The target is a RelE/StbE family addiction module toxin from Leptotrichia wadei.

Target sequence: MKYKVIIREKAEKQLNKLDNSIKLKIMRYIKQNLNETDNPKKFGKALRYNLKGFWRYQVENYRIIAKIEESELFILVVQINKRDKIYI

Starting nanobody (numbered sequentially along the chain): QVQLQESGGGLVQAGGSLRLSCAASGTIDIFYLMGWYRQAPGKEREFVATIGYSGSTDYADSVKGRFTISRDNAKNTVYLQMNSLKPEDTAVYYCAVKDYFSDRYDYWGQGTQVTVSS

The structures and binding effects described here all come from computation, and none has been measured.

## Step 1: S54A + T57A + Y105F

The binder's S54, in CDR2, hydrogen bonds to the backbone of target I7, rests against target E12 and bonds to it through its own backbone. T57 (CDR2) and Y105 (CDR3) have no stable target contacts. With these swaps, the binder is predicted to rank above the starting design, so all are kept.

A54 gives up the I7 bond but retains its hold on E12, while A57 and F105 stay off the target. The binder's Y100 trades its hydrogen bond to target N16 for packing against target L24. The serine hydroxyl looks dispensable, but no single swap can take the credit.

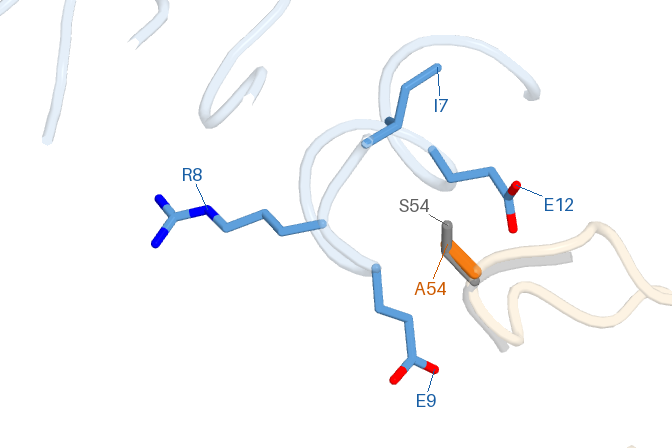
S54A beside target I7, R8, E9 and E12, with the old side chain in gray, the new one in orange and target residues in blue. These views use one predicted model apiece and draw its polar contacts as dashes; the text follows the consensus of the predictions, so the two can differ.

## Step 2: D58N

D58, on the binder's CDR2, has no lasting contact with the target. In a word, the predicted effect is neutral, and D58 stays. The asparagine makes no contact either, which suggests the negative charge matters little here.

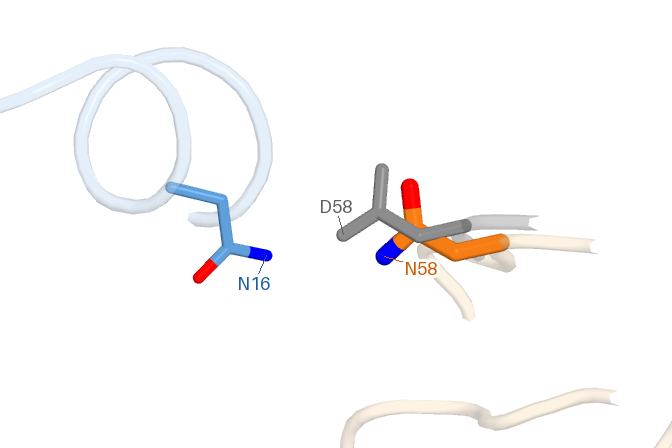
D58N, with target N16.

## Step 3: F31Y + D58T + Y100T

The binder's F31, in CDR1, nestles against target M27, I30 and K31 on a helix and N35 in a loop. Y100, in CDR3, lies against target K23, L24 and M27, while D58 is off the interface. Predicted affinity: a steep decline from the best design so far.

No reliable bound arrangement emerges. Adding a hydroxyl at 31 and removing the ring at 100 could each disrupt a largely nonpolar contact, but their effects can't be separated here.

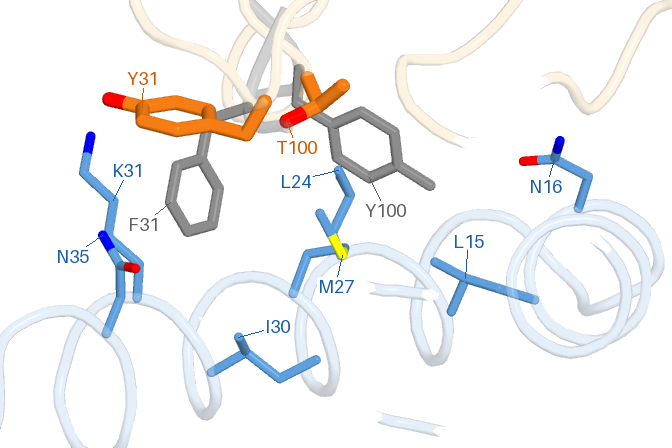
F31Y + Y100T overlaid on the earlier pose, with target residues including L24, M27, I30 and K31.

## Step 4: F31W + Y53N + S56H

Along with F31 and its patch around target M27, this changes two CDR2 residues. Y53 bonds to target E12 through its backbone. S56 does too, and it also lies against target E12 and K13 and hydrogen bonds to N16. The binder is predicted to rank far below the best design so far.

Its placement on the target is uncertain. Tryptophan and histidine both add bulk at positions already touching the target, so crowding is plausible.

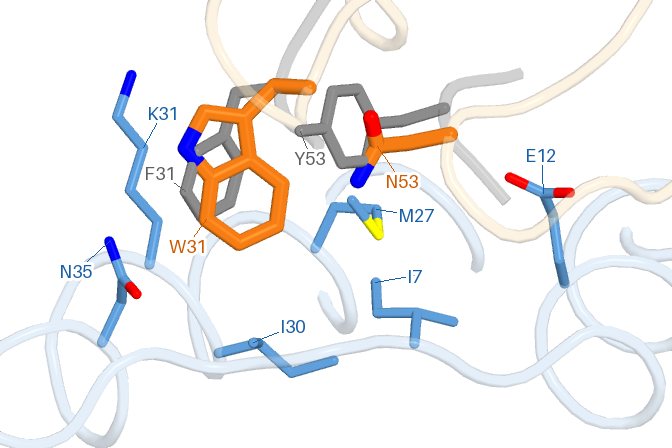
F31W + Y53N, with target I7, E12, M27, I30, K31 and N35.

## Step 5: Y32N

The binder's Y32 follows F31 in CDR1 but has no steady contact of its own. If I had to sum up the prediction in a word, it'd be worse.

N32 doesn't engage the target either, so contacts don't explain the drop. The tyrosine ring may help support the binding loops.

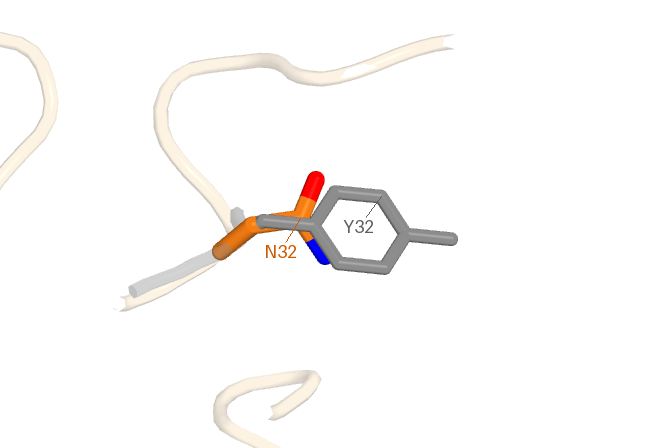
Y32N, with no target residue near enough to draw.

## Step 6: S56Q + D58G + F101I

S56 sits against target E12, K13 and N16, and D58 has no partner. F101, in CDR3, lies on target M27, R28 and K31. Expected affinity falls sharply relative to the best design so far.

The variant has no dependable binding pose. Glutamine may be too long for the serine's spot, and isoleucine lacks a flat ring to lay against methionine and the long arginine and lysine side chains. Neither explanation is isolated.

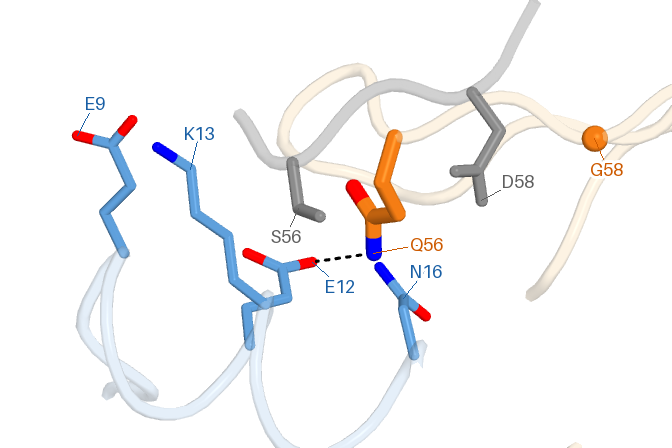
S56Q + D58G, with target E9, E12, K13 and N16.

## Step 7: D103P

D103 is in the binder's CDR3, just past Y100 and F101, and has no stable target contact. With D103P, the binder is predicted to rank above the best design so far, and the proline is carried forward.

P103 also stays off the target, so no direct contact accounts for the gain. Proline restricts the backbone and may help hold the nearby aromatics in place.

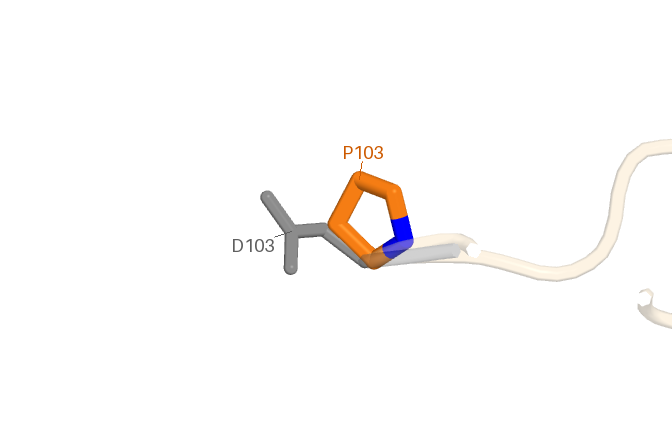
D103P, with no target residue within drawing range.

## Step 8: Y53G

The binder's Y53 holds target E12 only through a backbone hydrogen bond. The one-word verdict on predicted binding is worse.

G53 keeps that bond, and A54 even gains packing against target I7, so the contacts don't explain the loss. My guess is that glycine makes the loop too flexible.

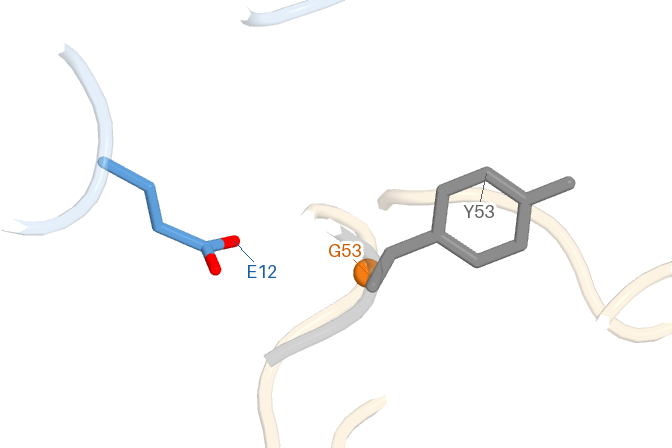
Y53G, with target E12.

## Step 9: F31Q

This swaps F31 alone, the binder ring that meets target M27, I30, K31 and N35. Predicted affinity: a large decline from the best design so far.

No convincing complex forms in the prediction. A flexible, polar amide is probably a poor cover for methionine and isoleucine. The earlier tyrosine and tryptophan variants also fared badly, though they carried other swaps.

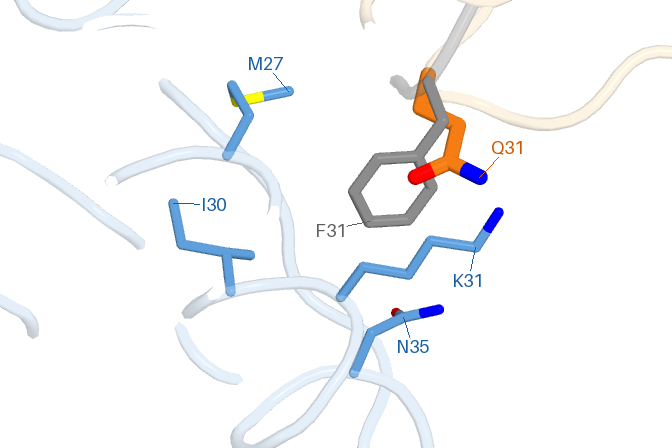
F31Q superimposed on the earlier pose, with target M27, I30, K31 and N35.

## Step 10: S56N

The binder's S56 hydrogen bonds to target E12 and N16 and fits against E12 and K13. With S56N, the binder is expected to rank well below the best design so far, by a wide margin.

The prediction can't place it with confidence. Asparagine can still hydrogen bond, so polarity alone seems insufficient. Serine's size and hydroxyl geometry probably matter, which also fits the histidine and glutamine variants.

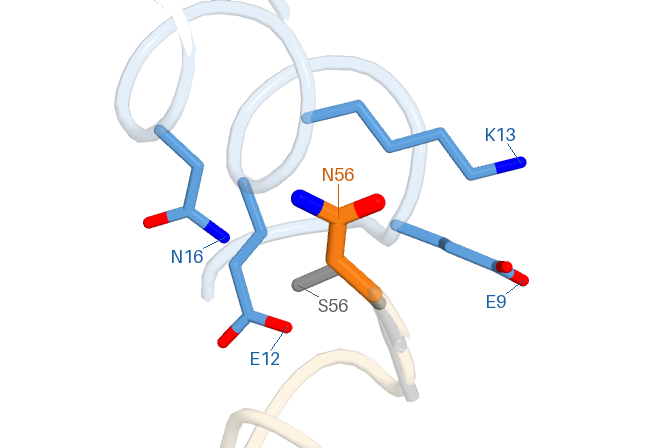
S56N overlaid on the earlier pose, with target E9, E12, K13 and N16.

## Step 11: F101Y

This adds a hydroxyl to the binder ring lying on target M27, R28 and K31. Summed up briefly, the prediction is much worse.

Y101 still rests on R28 and K31, but it now hydrogen bonds to the backbone of M27 and loses the packing against that residue. A helix backbone already has its own bonding partners, so the new bond may be poor compensation.

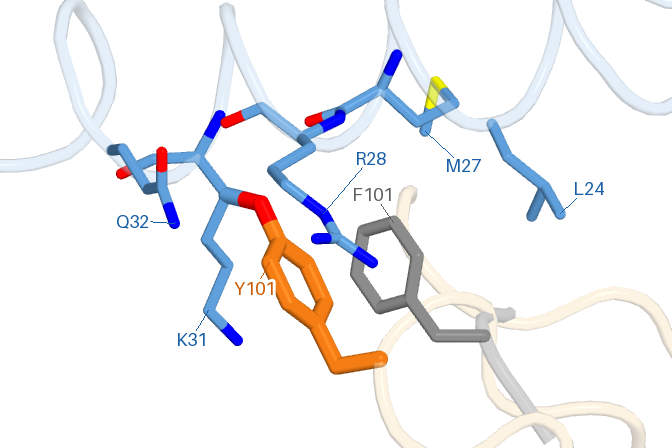
F101Y, with target L24, M27, R28, K31 and Q32.

## Step 12: G52P + A54Y + G55V

All three are in the binder's CDR2. G52 only grazes target E12, A54 and G55 bond to it through their backbones, and A54 also sits against it. Computed affinity drops steeply from the best design so far.

There is no trustworthy pose to inspect. Glycine allows backbone angles that proline and valine resist, and tyrosine is much larger than alanine, so any of these could distort the turn around E12.

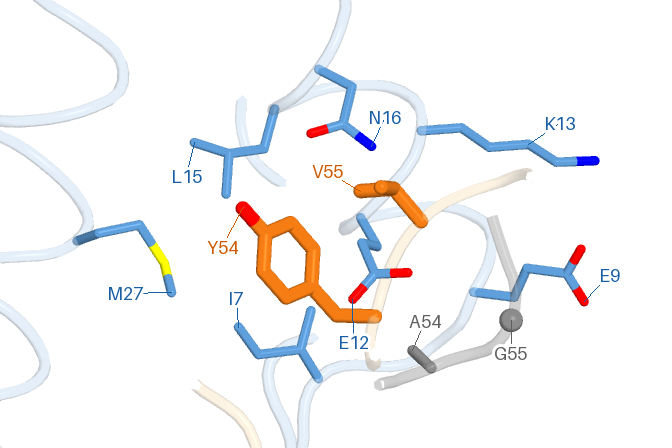
A54Y + G55V placed on the earlier pose, with target residues including I7, E12, K13 and N16.

## Step 13: F31Q + G52E + Y53G

F31 covers the patch around target M27, G52 brushes target E12, and Y53 bonds to E12 by its backbone. The binder is predicted to land far below the best design so far.

Its position on the target is unresolved. F31Q did as much alone, and Y53G also hurt. A glutamate beside E12 might be repelled, but this step can't show that.

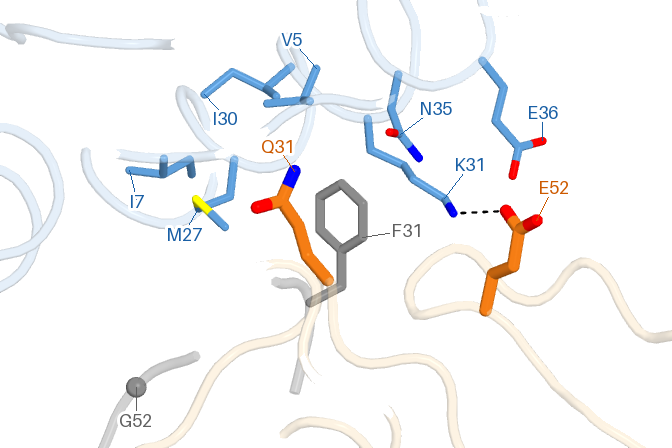
F31Q + G52E, with target residues including I7, M27, I30 and K31.

## Step 14: Y100D

The binder's Y100 spans target K23, L24 and M27. My short summary of the predicted binding is far worse.

The variant finds no credible docking position. Despite the nearby lysine, a short, charged side chain probably can't replace a ring covering leucine and methionine. The threonine variant in step 3 fits this reading.

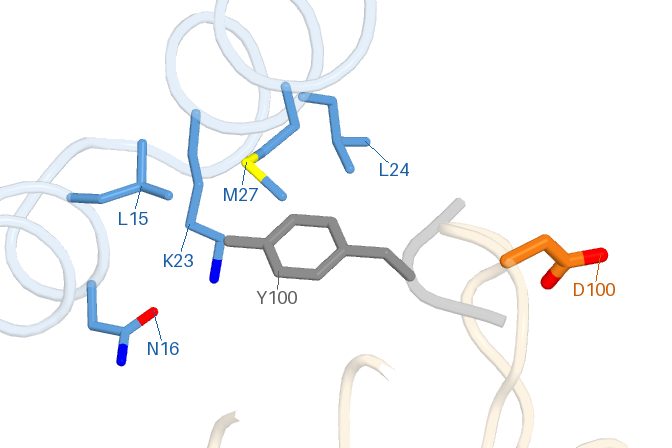
Y100D superimposed on the earlier pose, with target L15, N16, K23, L24 and M27.

## Step 15: L33V

L33, in the binder's CDR1, has no persistent target contact. Predicted affinity: an improvement over the best design so far, so V33 joins the design.

Valine doesn't engage the target either, and S56 loses its side-chain bond to target E12 while keeping the backbone one. The contacts offer no explanation for the gain. The smaller, branched residue may let the loops settle better.

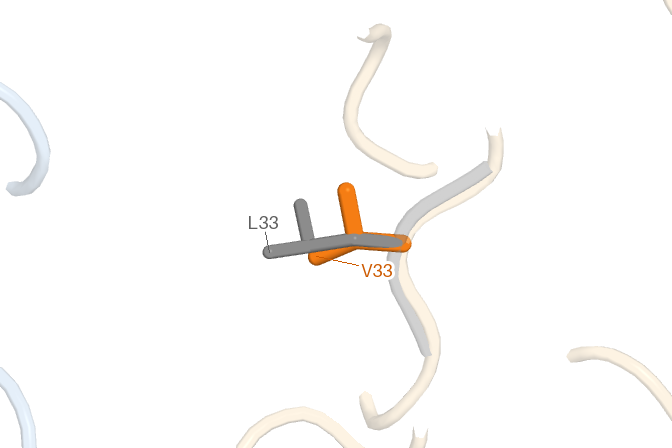
L33V, with no target residue close enough to show.

## Step 16: G52S + G55L + S56G

In the binder's CDR2, G52 skims target E12, G55 bonds to it through the backbone, and S56 contacts target E12, K13 and N16. With these swaps, the binder is predicted to rank far below the best design so far.

The interface rearranges. Binder residues 53 to 56 all lose their hold on E12, which S52 only brushes. L55 lies against target K23 and makes a backbone bond to target N16, which G56 hardly reaches. A54 moves onto target M27, and the binder's D99 forms a salt bridge with target K31. These new contacts apparently can't replace the grip on E12.

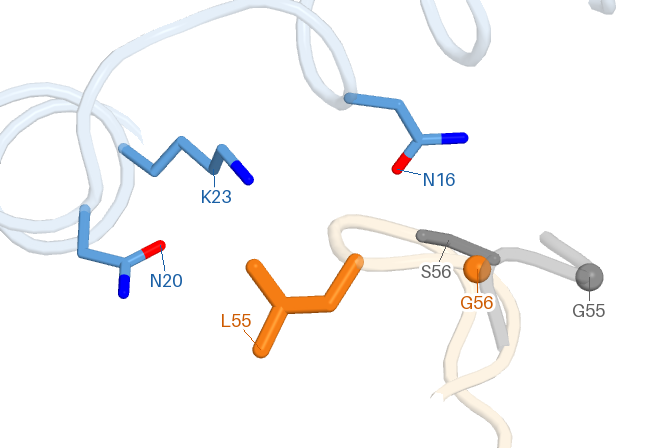
S56G + G55L, with the old binder laid onto the new pose beside target N16, N20 and K23.

## Step 17: G52S

This time the only swap is at the binder's G52, which just grazes target E12. Put briefly, the prediction is much worse.

S52 gains a hydrogen bond to E12, but Y53, A54 and G55 lose their backbone bonds to it. Even a small side chain seems to displace the glutamate or reshape the loop that cradles it. That could account for much of step 16 too.

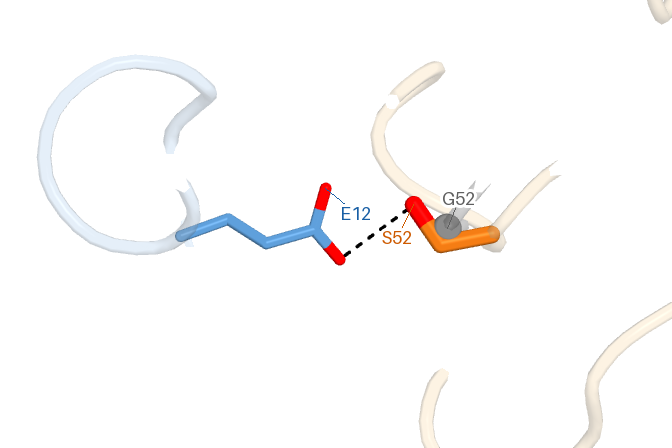
G52S, with target E12.

## Step 18: G52N + A54W + S56A

The binder's G52 borders target E12, A54 rests against it and bonds to it, and S56 contacts it along with target K13 and N16. Expected affinity: a major decline from the best design so far.

No binding mode stands out as reliable. Asparagine at 52 could disturb the loop as serine did, tryptophan could crowd it, and alanine lacks the hydroxyl at 56. The individual shares are unknown.

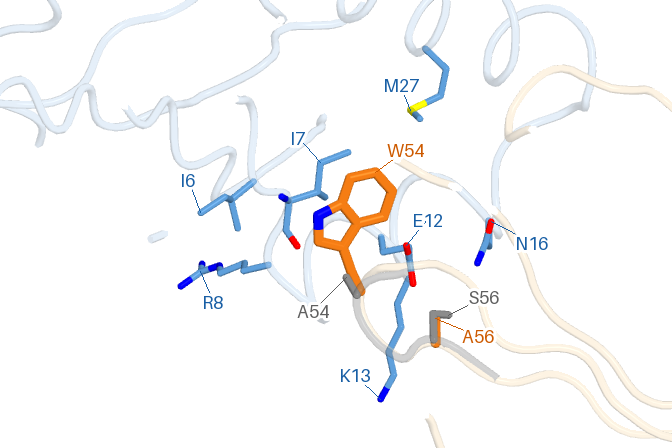
A54W + S56A overlaid on the earlier pose, with target residues including I7, E12, K13 and N16.

## Step 19: F101Y

The swap from step 11 returns, now with V33 in the binder. F101 still lies on target M27, R28 and K31. With F101Y, the binder is predicted to rank far below the best design so far.

Y101 bonds to the backbones of M27 and R28 and stays against R28 and K31, while S56 regains its side-chain bond to target E12. The packing on M27 is lost again, which suggests it is worth more than the added hydrogen bonds.

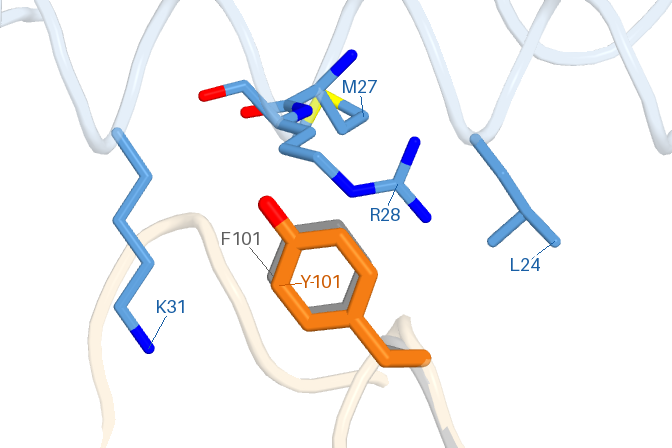
F101Y, with target L24, M27, R28 and K31.

## What the predictions favor

The best design overall comes from step 15 and carries L33V + S54A + T57A + D103P + Y105F. It is predicted to bind far better than the starting nanobody, with a confidently modelled interface.

Final sequence: QVQLQESGGGLVQAGGSLRLSCAASGTIDIFYVMGWYRQAPGKEREFVATIGYAGSADYADSVKGRFTISRDNAKNTVYLQMNSLKPEDTAVYYCAVKDYFSPRFDYWGQGTQVTVSS

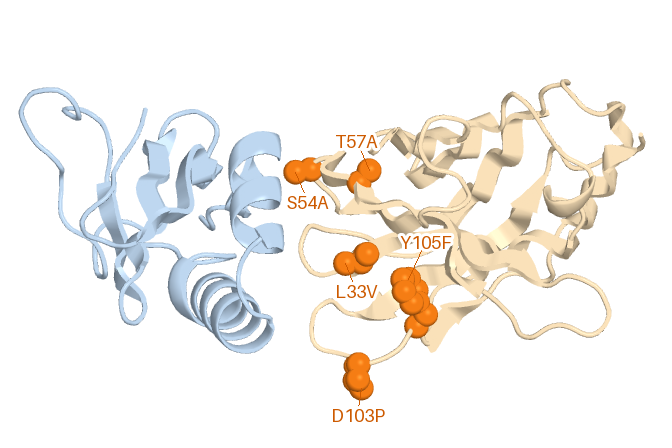
The final complex, with the target in pale blue, the binder in pale orange and the side chains changed from the start as orange spheres.

The predictions favor aromatic rings on the target helix running from K23 to K31. The binder's F31 covers M27, I30, K31 and nearby N35, its Y100 covers K23, L24 and M27, and its F101 covers M27, R28 and K31. Avoid glutamine at 31, aspartate at 100 and even an added hydroxyl at 101. The binder's I30 adds nonpolar contact with target V5 and I7 on a strand, though it was never varied.

Around target E12, they favor a compact CDR2 that bonds through the backbone of residues 53 to 56. Keep glycine at 52, tyrosine over glycine at 53, and serine at 56, where it also reaches target N16. Alanine at 54 and glycine at 55 suit this turn, although larger residues there were tried only alongside other swaps. Avoid trading these backbone bonds for a new side-chain bond.

Away from direct contact, the predictions favor keeping Y32 and using V33 and P103, possibly because they support the loops that carry the interface.